# Fitting an antibody to a charged, strand-rich patch of UreE

How does an antibody grip a surface where charged side chains, greasy side chains and exposed backbone lie side by side? Covering the greasy parts means pushing water away, yet every polar group that loses its water needs a new partner. That was the problem posed by this site on the urease accessory protein UreE from Alphaproteobacteria.

The target sequence: MMITLEFEARFLRRKRMLTDCGLPFIVDLPETVSLDAGDAFLLDDGRRVIVRAAAEPVVEIRHKNLAKIAWHIGNRHTPCEIRQDYLVIRRDHVLEDLLVRLGTTLAIAEAPFNPEGGAYGVGRTHGHAH

The starting antibody Fv: VH: EVQLVESGGGLVQPGGSLRLSCAASGFTYSSYVDHWVRQAPGKGLEWVGWIVNLTGLTDYADSVKGRFTISADTSKNTAYLQMNSLRAEDTAVYYCARMNNSAHYWGQGTLVTVSS VL: DIQMTQSPSSLSASVGDRVTITCRASQDIYDNLAWYQQKPGKAPKLLIYSADLLKSGVPSRFSGSGSGTDFTLTISSLQPEDFATYYCQQDDLFSFTFGQGTKVEIK

The predicted pose of the binder on its target:
């Protein structure tokens, strides 16, 4: 079974939810967790509910020096997806204005958002995600 | 851009009937719960009922059970609130709200006035 | 049914003041609490979800805290546009319970 979630909905501890096919279930975890696409809930009856990232409003960011741009985004503690040739953030008019002033090219899209995790994958360090 | 738009509000006499619509656009999720919430003039928000889009399962507040019916047409992405045996205390702005696992969306409301 | 009780029912404050609104649930709702702002003639606007997570686009002067049964919304420095009524809500797909509201008036 599948559950499709936007980024903000992938931080859970205890909540009633619906699978993509309309089956209700209860998430009941000992701690709040950050879920990545491909993670799964194991239900009491042995069935699995696999997490997928929902398409949501994002902006694709292009620049000749992506490392510099990524540093500015990270300095603001903004979740950022890193691709080979561009960066992705969720729509944020204030940060988008800053990025334009930094000389970036922005493209609006509806796409799954899978931001970069913490260093070495340790902890989903999301000051604004918890 | 995602939107919810209520329609069908108006003036109706006590004992009358009215059908509200909640038309949704710009949503890509397949599974959600549509709620009806009302607000009497100068009062707070009161839950009326909900429908699960994929199963058609519904539930209602005790104050409206037996008088109100929620339905949906998923092919038109529209939820309906059928209100029968209307009373003066049903006078309110009626909102539809769509909830999925990710987000909450609200319409702008439609006014229902039940008065002689 | 879970009941949500807000306090105070109304308050008056000056621009720049720190404002605190409380909400108490009749049963443990963990962190499943949302805060809404509503201005006259408008639909409610979500500010805070999961008790302390700020909705995208909401000013950082808004913050939420609490878990279990006792929750707080704080406005760290009140602005003229913050004149509104605030509601807490049990955030559940199938149980949609609101507090009675707190009206914030700017002096």
């Amino acid at each position: 079974m599948m559950i499709t979630l936007e980024f903000e909905a992938r931080f859970l501890r205890r909540k009633r939810m619906l699978t993509d096919c309309g089956l209700p279930f209860i998430v009941d975890l000992p701690e709040t967790v950050s879920l990545d696409a491909g993670d799964a809930f194991l239900l009491d009856d042995g069935r699995r509910v696999i997490v997928r990232a929902a398409a949501e409003p994002v902006v694709e960011i292009r620049h000749k020096n992506l490392a510099k741009i990524a540093w500015h985004i990270g300095n603001r503690h903004t979740p950022c997806e890193i691709r080979q040739d561009y960066l992705v953030i969720r729509r944020d008019h204030v940060l988008e204005d800053l990025l334009v002033r930094l000389g970036t090219t922005l493209a609006i899209a509806e796409a799954p958002f899978n931001p970069e995790g913490g260093a070495y994958g340790v902890g989903r360090t999301h000051g604004h995600a918890h | 851009e995602v939107q919810l738009v209520e329609s069908g509000g108006g003036l109706v006499q006590p004992g009358g009937s009215l059908r509200l619509s909640c038309a949704a656009s710009g949503f890509t999720y397949s599974s959600y719960v549509d709620h009806w919430v009302r607000q009497a003039p100068g009062k707070g928000l009161e839950w009326v009922g909900w429908i699960v889009n994929l199963t058609g399962l519904t539930d209602y507040a005790d104050s409206v059970k037996g008088r109100f019916t929620i339905s949906a047409d998923t092919s038109k992405n529209t939820a309906y609130l059928q209100m029968n045996s209307l009373r003066a205390e049903d006078t309110a702005v009626y909102y539809c709200a769509r909830m999925n696992n990710s987000a909450h969306y609200w319409g702008q409301g439609t006014l229902v006035t039940v008065s002689s | 049914d879970i009941q949500m009780t807000q306090s105070p029912s109304s308050l008056s404050a000056s621009v720049g003041d720190r404002v605190t609104i409380t909400c108490r649930a009749s049963q443990d709702i963990y962190d499943n609490l949302a805060w809404y702002q509503q201005k006259p003639g408008k639909a409610p606007k979500l500010l805070i979800y999961s008790a302390d997570l700020l909705k995208s686009g909401v000013p950082s002067r808004f913050s939420g805290s609490g878990s279990g049964t006792d929750f707080t919304l704080t406005i760290s420095s009140l602005q003229p546009e913050d004149f509104a009524t605030y509601y807490c809500q049990q955030d559940d797909l199938f149980s949609f319970t609101f507090g009675q509201g707190t009206k914030v008036e700017i002096k």

All structures and binding effects described here were predicted by computer, and none was measured in an experiment.

Antibody residues are labelled VH or VL, and numbering runs sequentially along each chain. On the target, a basic run of R13, R14, K15 and R16 led straight into hydrophobic M17 and L18, with acidic E6, E8 and D20 also in the site. Each round tested one substitution against the baseline, the best design up to that point.

## Round 1: N to K at VH position 101

VH N101, in CDR-H3, nestled against target I3, L5, M17 and L18 and hydrogen-bonded to the L18 backbone. With lysine there, the design ranked far worse, and the substitution was dropped.

The variant could not be placed reliably on the target. A long, charged side chain was probably a poor fit for a hydrophobic niche where a compact amide had satisfied the backbone.

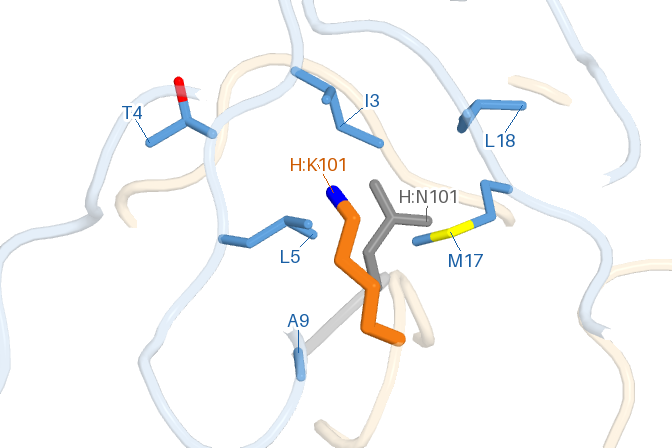
N to K at VH position 101 among target I3, L5, M17 and L18, with the old side chain in gray, the new one in orange and target residues in blue. Throughout, dashed lines are the polar contacts of just the one model drawn; the description keeps to bonds found in a majority of the models.

## Round 2: L to W at VL position 93

In CDR-L3, VL L93 lay against target M17 and L18. Tryptophan underperformed in silico, so leucine stayed.

No trustworthy binding arrangement emerged. Tryptophan is also hydrophobic, but its broad, rigid rings may have needed more room than this spot offered.

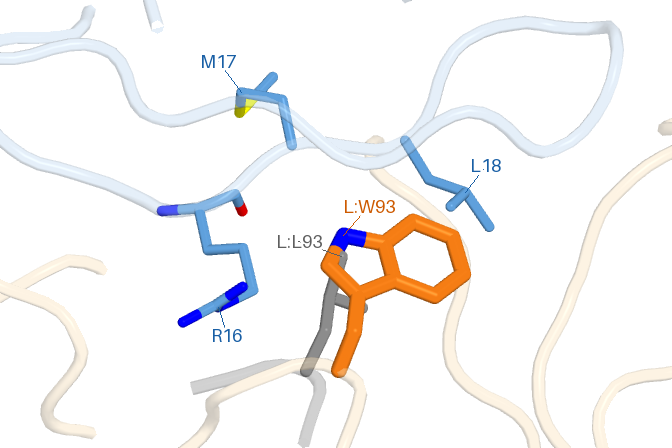
L to W at VL position 93, beside target R16, M17 and L18.

## Round 3: Y to G at VL position 30

VL Y30, in CDR-L1, rested against target R14 and hydrogen-bonded to it. Glycine ranked about the same, and the baseline was unchanged.

Only a glancing contact with R14 remained. Since the whole side chain could go at no clear cost, the tyrosine apparently contributed less than its contacts suggested.

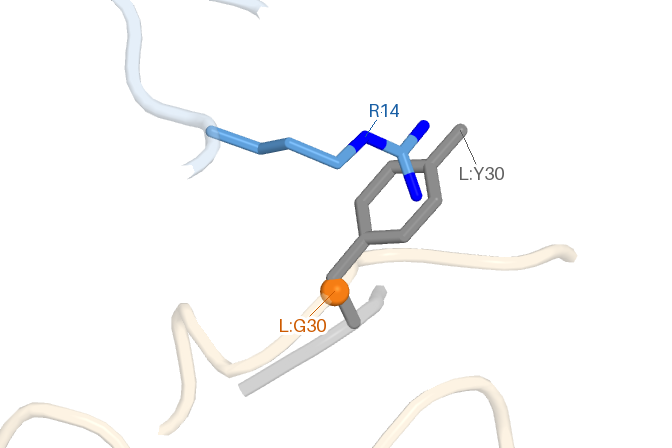
Y to G at VL position 30, beside target R14.

## Round 4: D to G at VL position 92

VL D92, in CDR-L3, formed a salt bridge with target R16. The predicted effect of glycine was negative, and aspartate was retained.

The variant's position on the target was uncertain. Losing the charge pair was the simplest explanation, although glycine might also have loosened the loop.

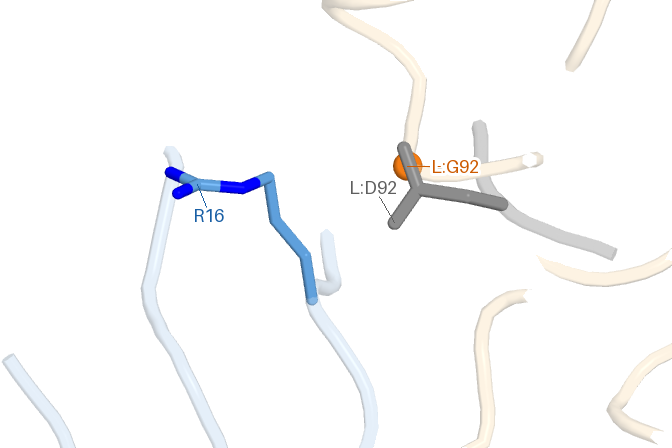
D to G at VL position 92, beside target R16.

## Round 5: Y to R at VL position 49

The framework residue VL Y49 leaned on target E8, which sat in a helix. Arginine came out ahead in the prediction and entered the baseline.

VL R49 only grazed E8 and formed no salt bridge. Longer-range attraction to the glutamate was possible, but the contacts did not explain the gain.

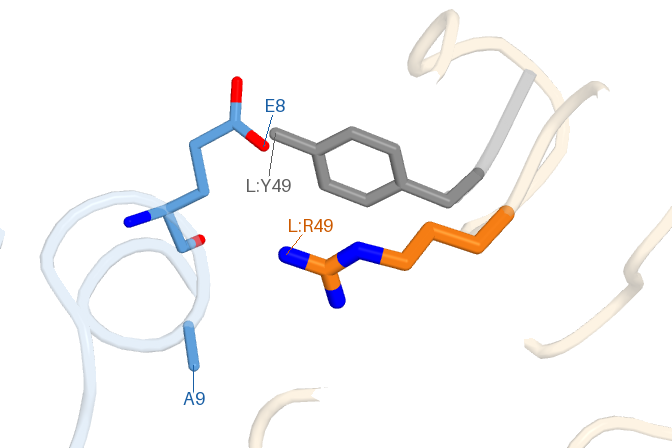
Y to R at VL position 49, near target E8 and A9.

## Round 6: Y to N at VL position 30

In the updated baseline, VL Y30 still lay against target R14. Asparagine made no appreciable difference to the ranking and was not adopted.

The smaller amide kept contact with R14. As with glycine, the result suggested that an aromatic ring was dispensable here.

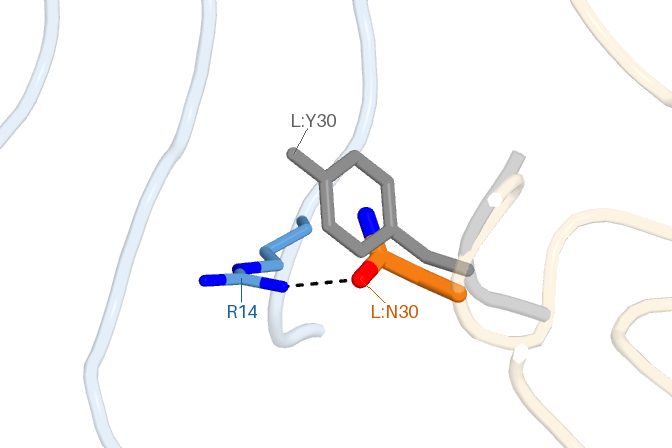
Y to N at VL position 30, beside target R14.

## Round 7: L to A at VL position 93

VL L93, the partner of target M17 and L18, was cut back to a methyl group. The design came out far behind in the prediction, and leucine remained.

There was no dependable complex to inspect, but alanine was probably too short to cover the hydrophobic pair. Taken with the tryptophan result, this pointed to a need for the size and shape of leucine.

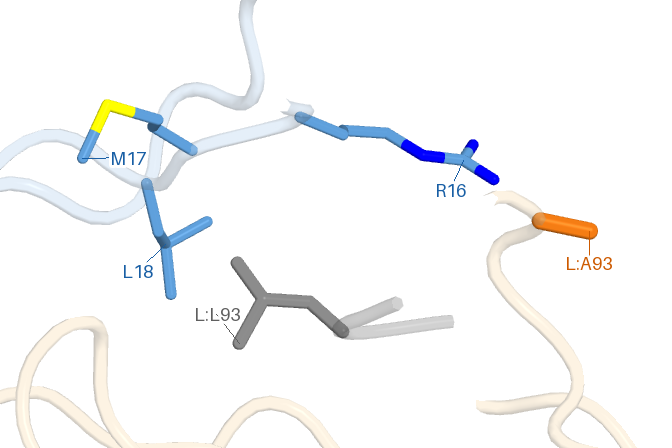
L to A at VL position 93, with the variant overlaid on the earlier design's pose near target R16, M17 and L18.

## Round 8: S to P at VH position 102

VH S102, in CDR-H3, touched target E6 and hydrogen-bonded to its backbone. Proline ranked worse and was set aside.

The ring met target A9 instead. Elsewhere, VH Y29 gained contact with E6, and VL D91 gained a backbone hydrogen bond with target K15. Proline cannot donate a hydrogen bond, and the new contacts probably failed to make up for the lost link to the E6 backbone.

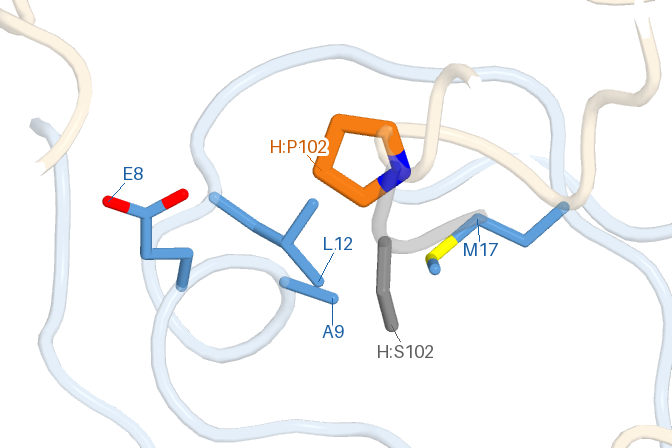
S to P at VH position 102, with the old binder overlaid on the new pose near target E8, A9, L12 and M17.

## Round 9: N to E at VL position 32

VL N32, in CDR-L1, hydrogen-bonded to the backbone of target R14. Glutamate had a negative predicted effect, so asparagine stayed.

VL E32 merely brushed target R14, K15 and R16, pairing with none of them. It seemed to have traded a well-placed hydrogen bond for a charge without a partner, even in these basic surroundings.

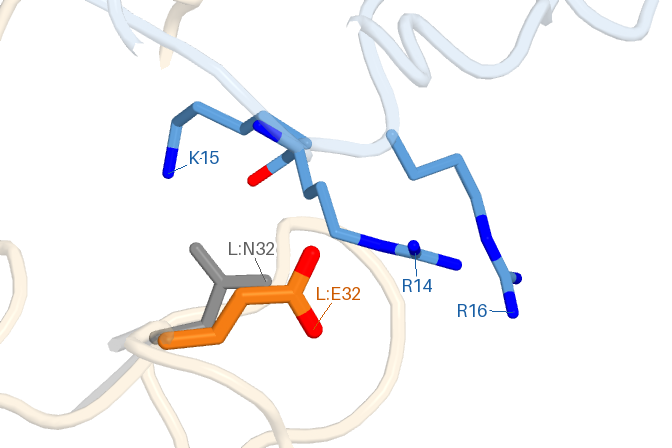
N to E at VL position 32, near target R14, K15 and R16.

## Round 10: S to N at VH position 102

VH S102, which held the backbone of target E6, was exchanged for a somewhat longer polar residue. Asparagine outperformed serine in silico and was carried forward.

VH N102 hydrogen-bonded to the backbone at target T4 as well as E6, and fitted against L5 and E6. VL Y30 also regained its hydrogen bond to target R14. An amide can donate and accept hydrogen bonds through separate atoms, which likely suited this stretch of exposed backbone.

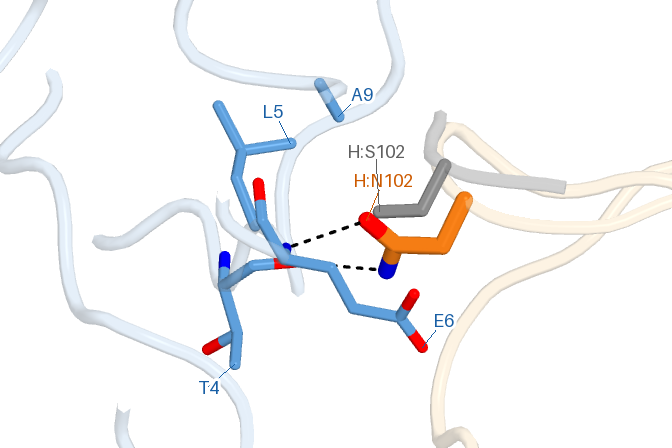
S to N at VH position 102, beside target T4, L5, E6 and A9.

## Round 11: F to G at VL position 94

VL F94, in CDR-L3, spread its ring across target R16, L18 and P24. The predicted effect of glycine was strongly negative, and phenylalanine was kept.

Glycine made no lasting contact, and the disturbance spread. VL Y30 and VL N32 lost their hydrogen bonds to target R14, with VL N32 shifting to K15, while VH L54 lost touch with target G22. The ring probably acted as an anchor that also held other loops in register.

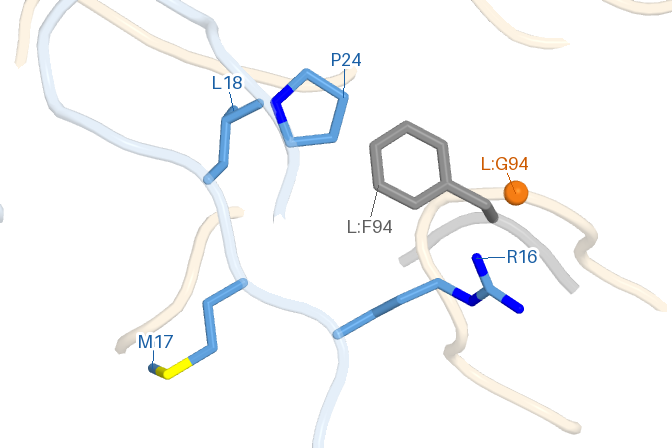
F to G at VL position 94, among target R16, M17, L18 and P24.

## Round 12: S to Q at VL position 95

Next along CDR-L3, VL S95 had only a faint contact with target R16. Glutamine came out level in the prediction, leaving the baseline as it was.

The longer side chain found no consistent partner, and VL F94 lost contact with target L18. VL position 95 appeared to lie at the fringe of the interface.

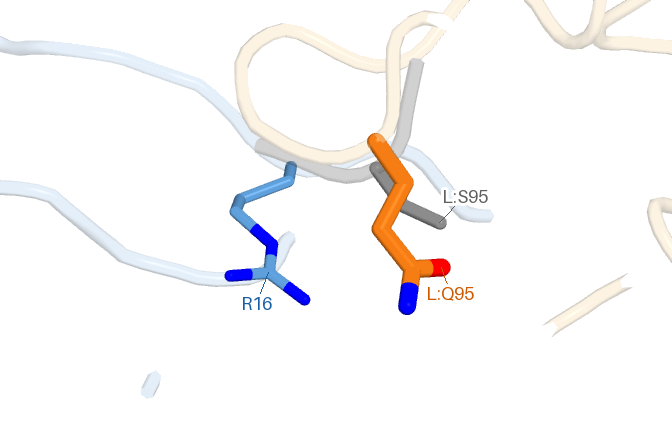
S to Q at VL position 95, near target R16.

## Round 13: Y to F at VH position 32

VH Y32, in CDR-H1, skimmed target L18. Removing its hydroxyl had a neutral predicted effect, and tyrosine stayed.

Phenylalanine touched L18 just as lightly, suggesting that the hydroxyl had been doing little at the interface.

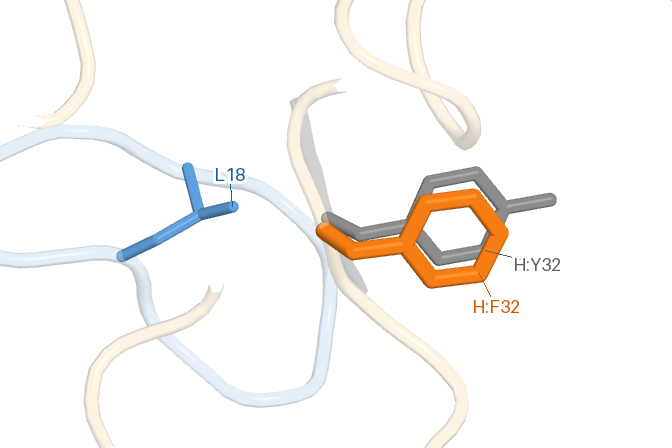
Y to F at VH position 32, near target L18.

## Round 14: Y to D at VL position 30

By this point, VL Y30 lay against target R13 and R14 and hydrogen-bonded to R14. Aspartate ranked better and became part of the baseline.

VL D30 formed a salt bridge with R13 while staying against R14, and nearby VL D28 gained a salt bridge with R14. Meanwhile, VL D91 lost its salt bridge to target K15, and VL F94 lost contact with L18. Glycine and the similarly sized asparagine had changed little in earlier baselines, so the negative charge was the likely source of the gain.

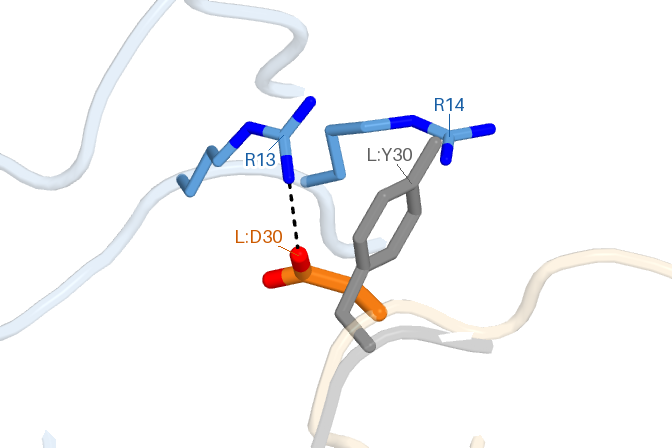
Y to D at VL position 30, beside target R13 and R14.

## Round 15: Y to E at VH position 32

VH Y32, still in marginal contact with target L18, was replaced by an acid. The ranking hardly moved, and the substitution was not kept.

Glutamate also just skimmed L18. VH S31 gained a hydrogen bond to the target G22 backbone, while those from VH Y29 to target E6 and from VH S30 to the D20 backbone disappeared. VH position 32 probably tolerated both a ring and an acid because it engaged the target so little.

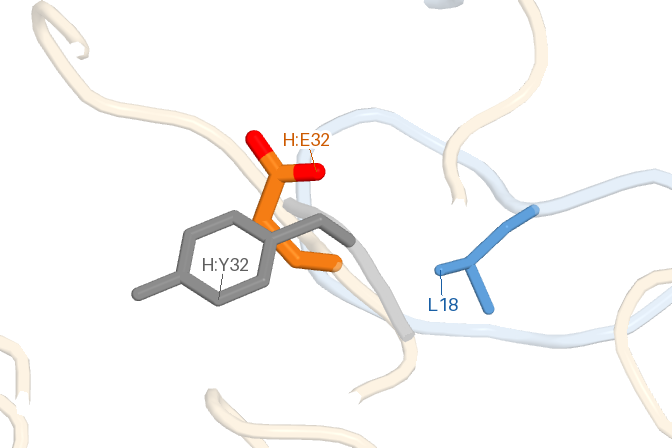
Y to E at VH position 32, near target L18.

## Round 16: S to I at VH position 30

VH S30, in CDR-H1, hydrogen-bonded to the backbone of target D20. The predicted effect of isoleucine was positive, and it joined the baseline.

VH I30 settled against D20, and neighbouring VH S31 gained a backbone-to-backbone hydrogen bond with that residue. VH Y29 lost its hydrogen bond to target E6, and VH L54 lost contact with C21. The branched side chain may have seated the loop so that the backbones could pair directly.

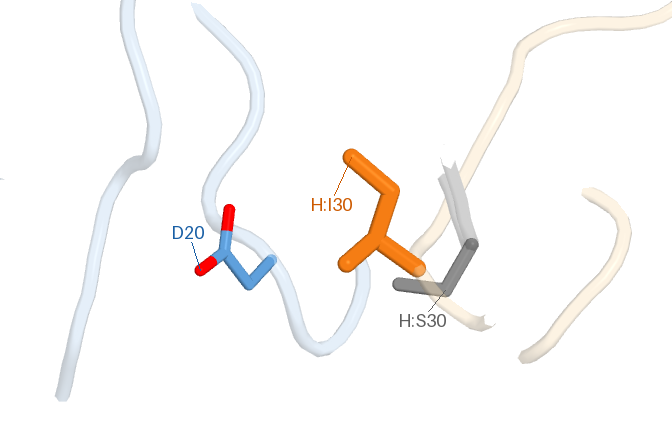
S to I at VH position 30, beside target D20.

## The resulting design

The best design overall carried S to I at position 30 and S to N at position 102 in VH, along with Y to D at position 30 and Y to R at position 49 in VL. It ranked far better than the starting antibody, and its interface was predicted with confidence.

The final sequence: VH: EVQLVESGGGLVQPGGSLRLSCAASGFTYISYVDHWVRQAPGKGLEWVGWIVNLTGLTDYADSVKGRFTISADTSKNTAYLQMNSLRAEDTAVYYCARMNNNAHYWGQGTLVTVSS VL: DIQMTQSPSSLSASVGDRVTITCRASQDIDDNLAWYQQKPGKAPKLLIRSADLLKSGVPSRFSGSGSGTDFTLTISSLQPEDFATYYCQQDDLFSFTFGQGTKVEIK

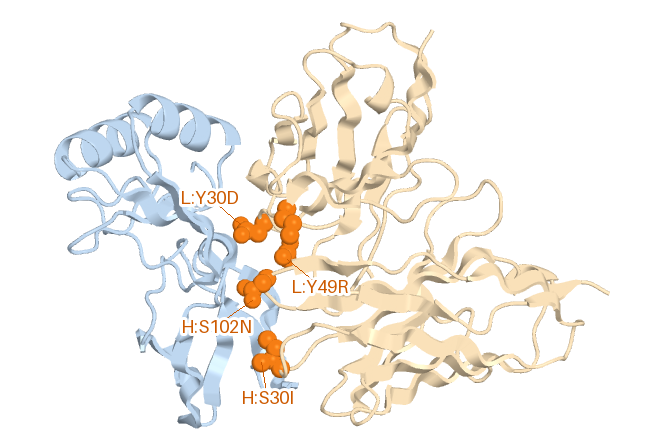
The whole final complex, with the target in pale blue, the antibody in pale orange and the side chains that differ from the start as orange spheres.

## What this target wants from a binder

The predictions favored a closely fitted hydrophobic centre in CDR-L3, with VL L93 against target M17 and L18 and the ring of VL F94 over R16 and P24. Shrinking either was very costly, and enlarging the leucine to tryptophan also hurt.

Where the target exposed its backbone, they favored small neutral amides: VH N101 at L18, VH N102 at T4 and E6, and VL N32 at R14. Lysine, proline and glutamate, respectively, were the residues to avoid at those positions. Beside target D20, isoleucine was preferred to serine at VH position 30, with the neighbouring backbone supplying the hydrogen bond.

Acids were favored where they could pair with a particular target arginine, as VL D92 did with R16 and VL D30 with R13. Simply lying near the basic run was not enough. VL R49 was also preferred, though for unclear reasons, and it ended up close to the like charge of target K15. VH position 32 and VL position 95 were indifferent to the substitutions tried, so the predictions gave little reason to spend effort there.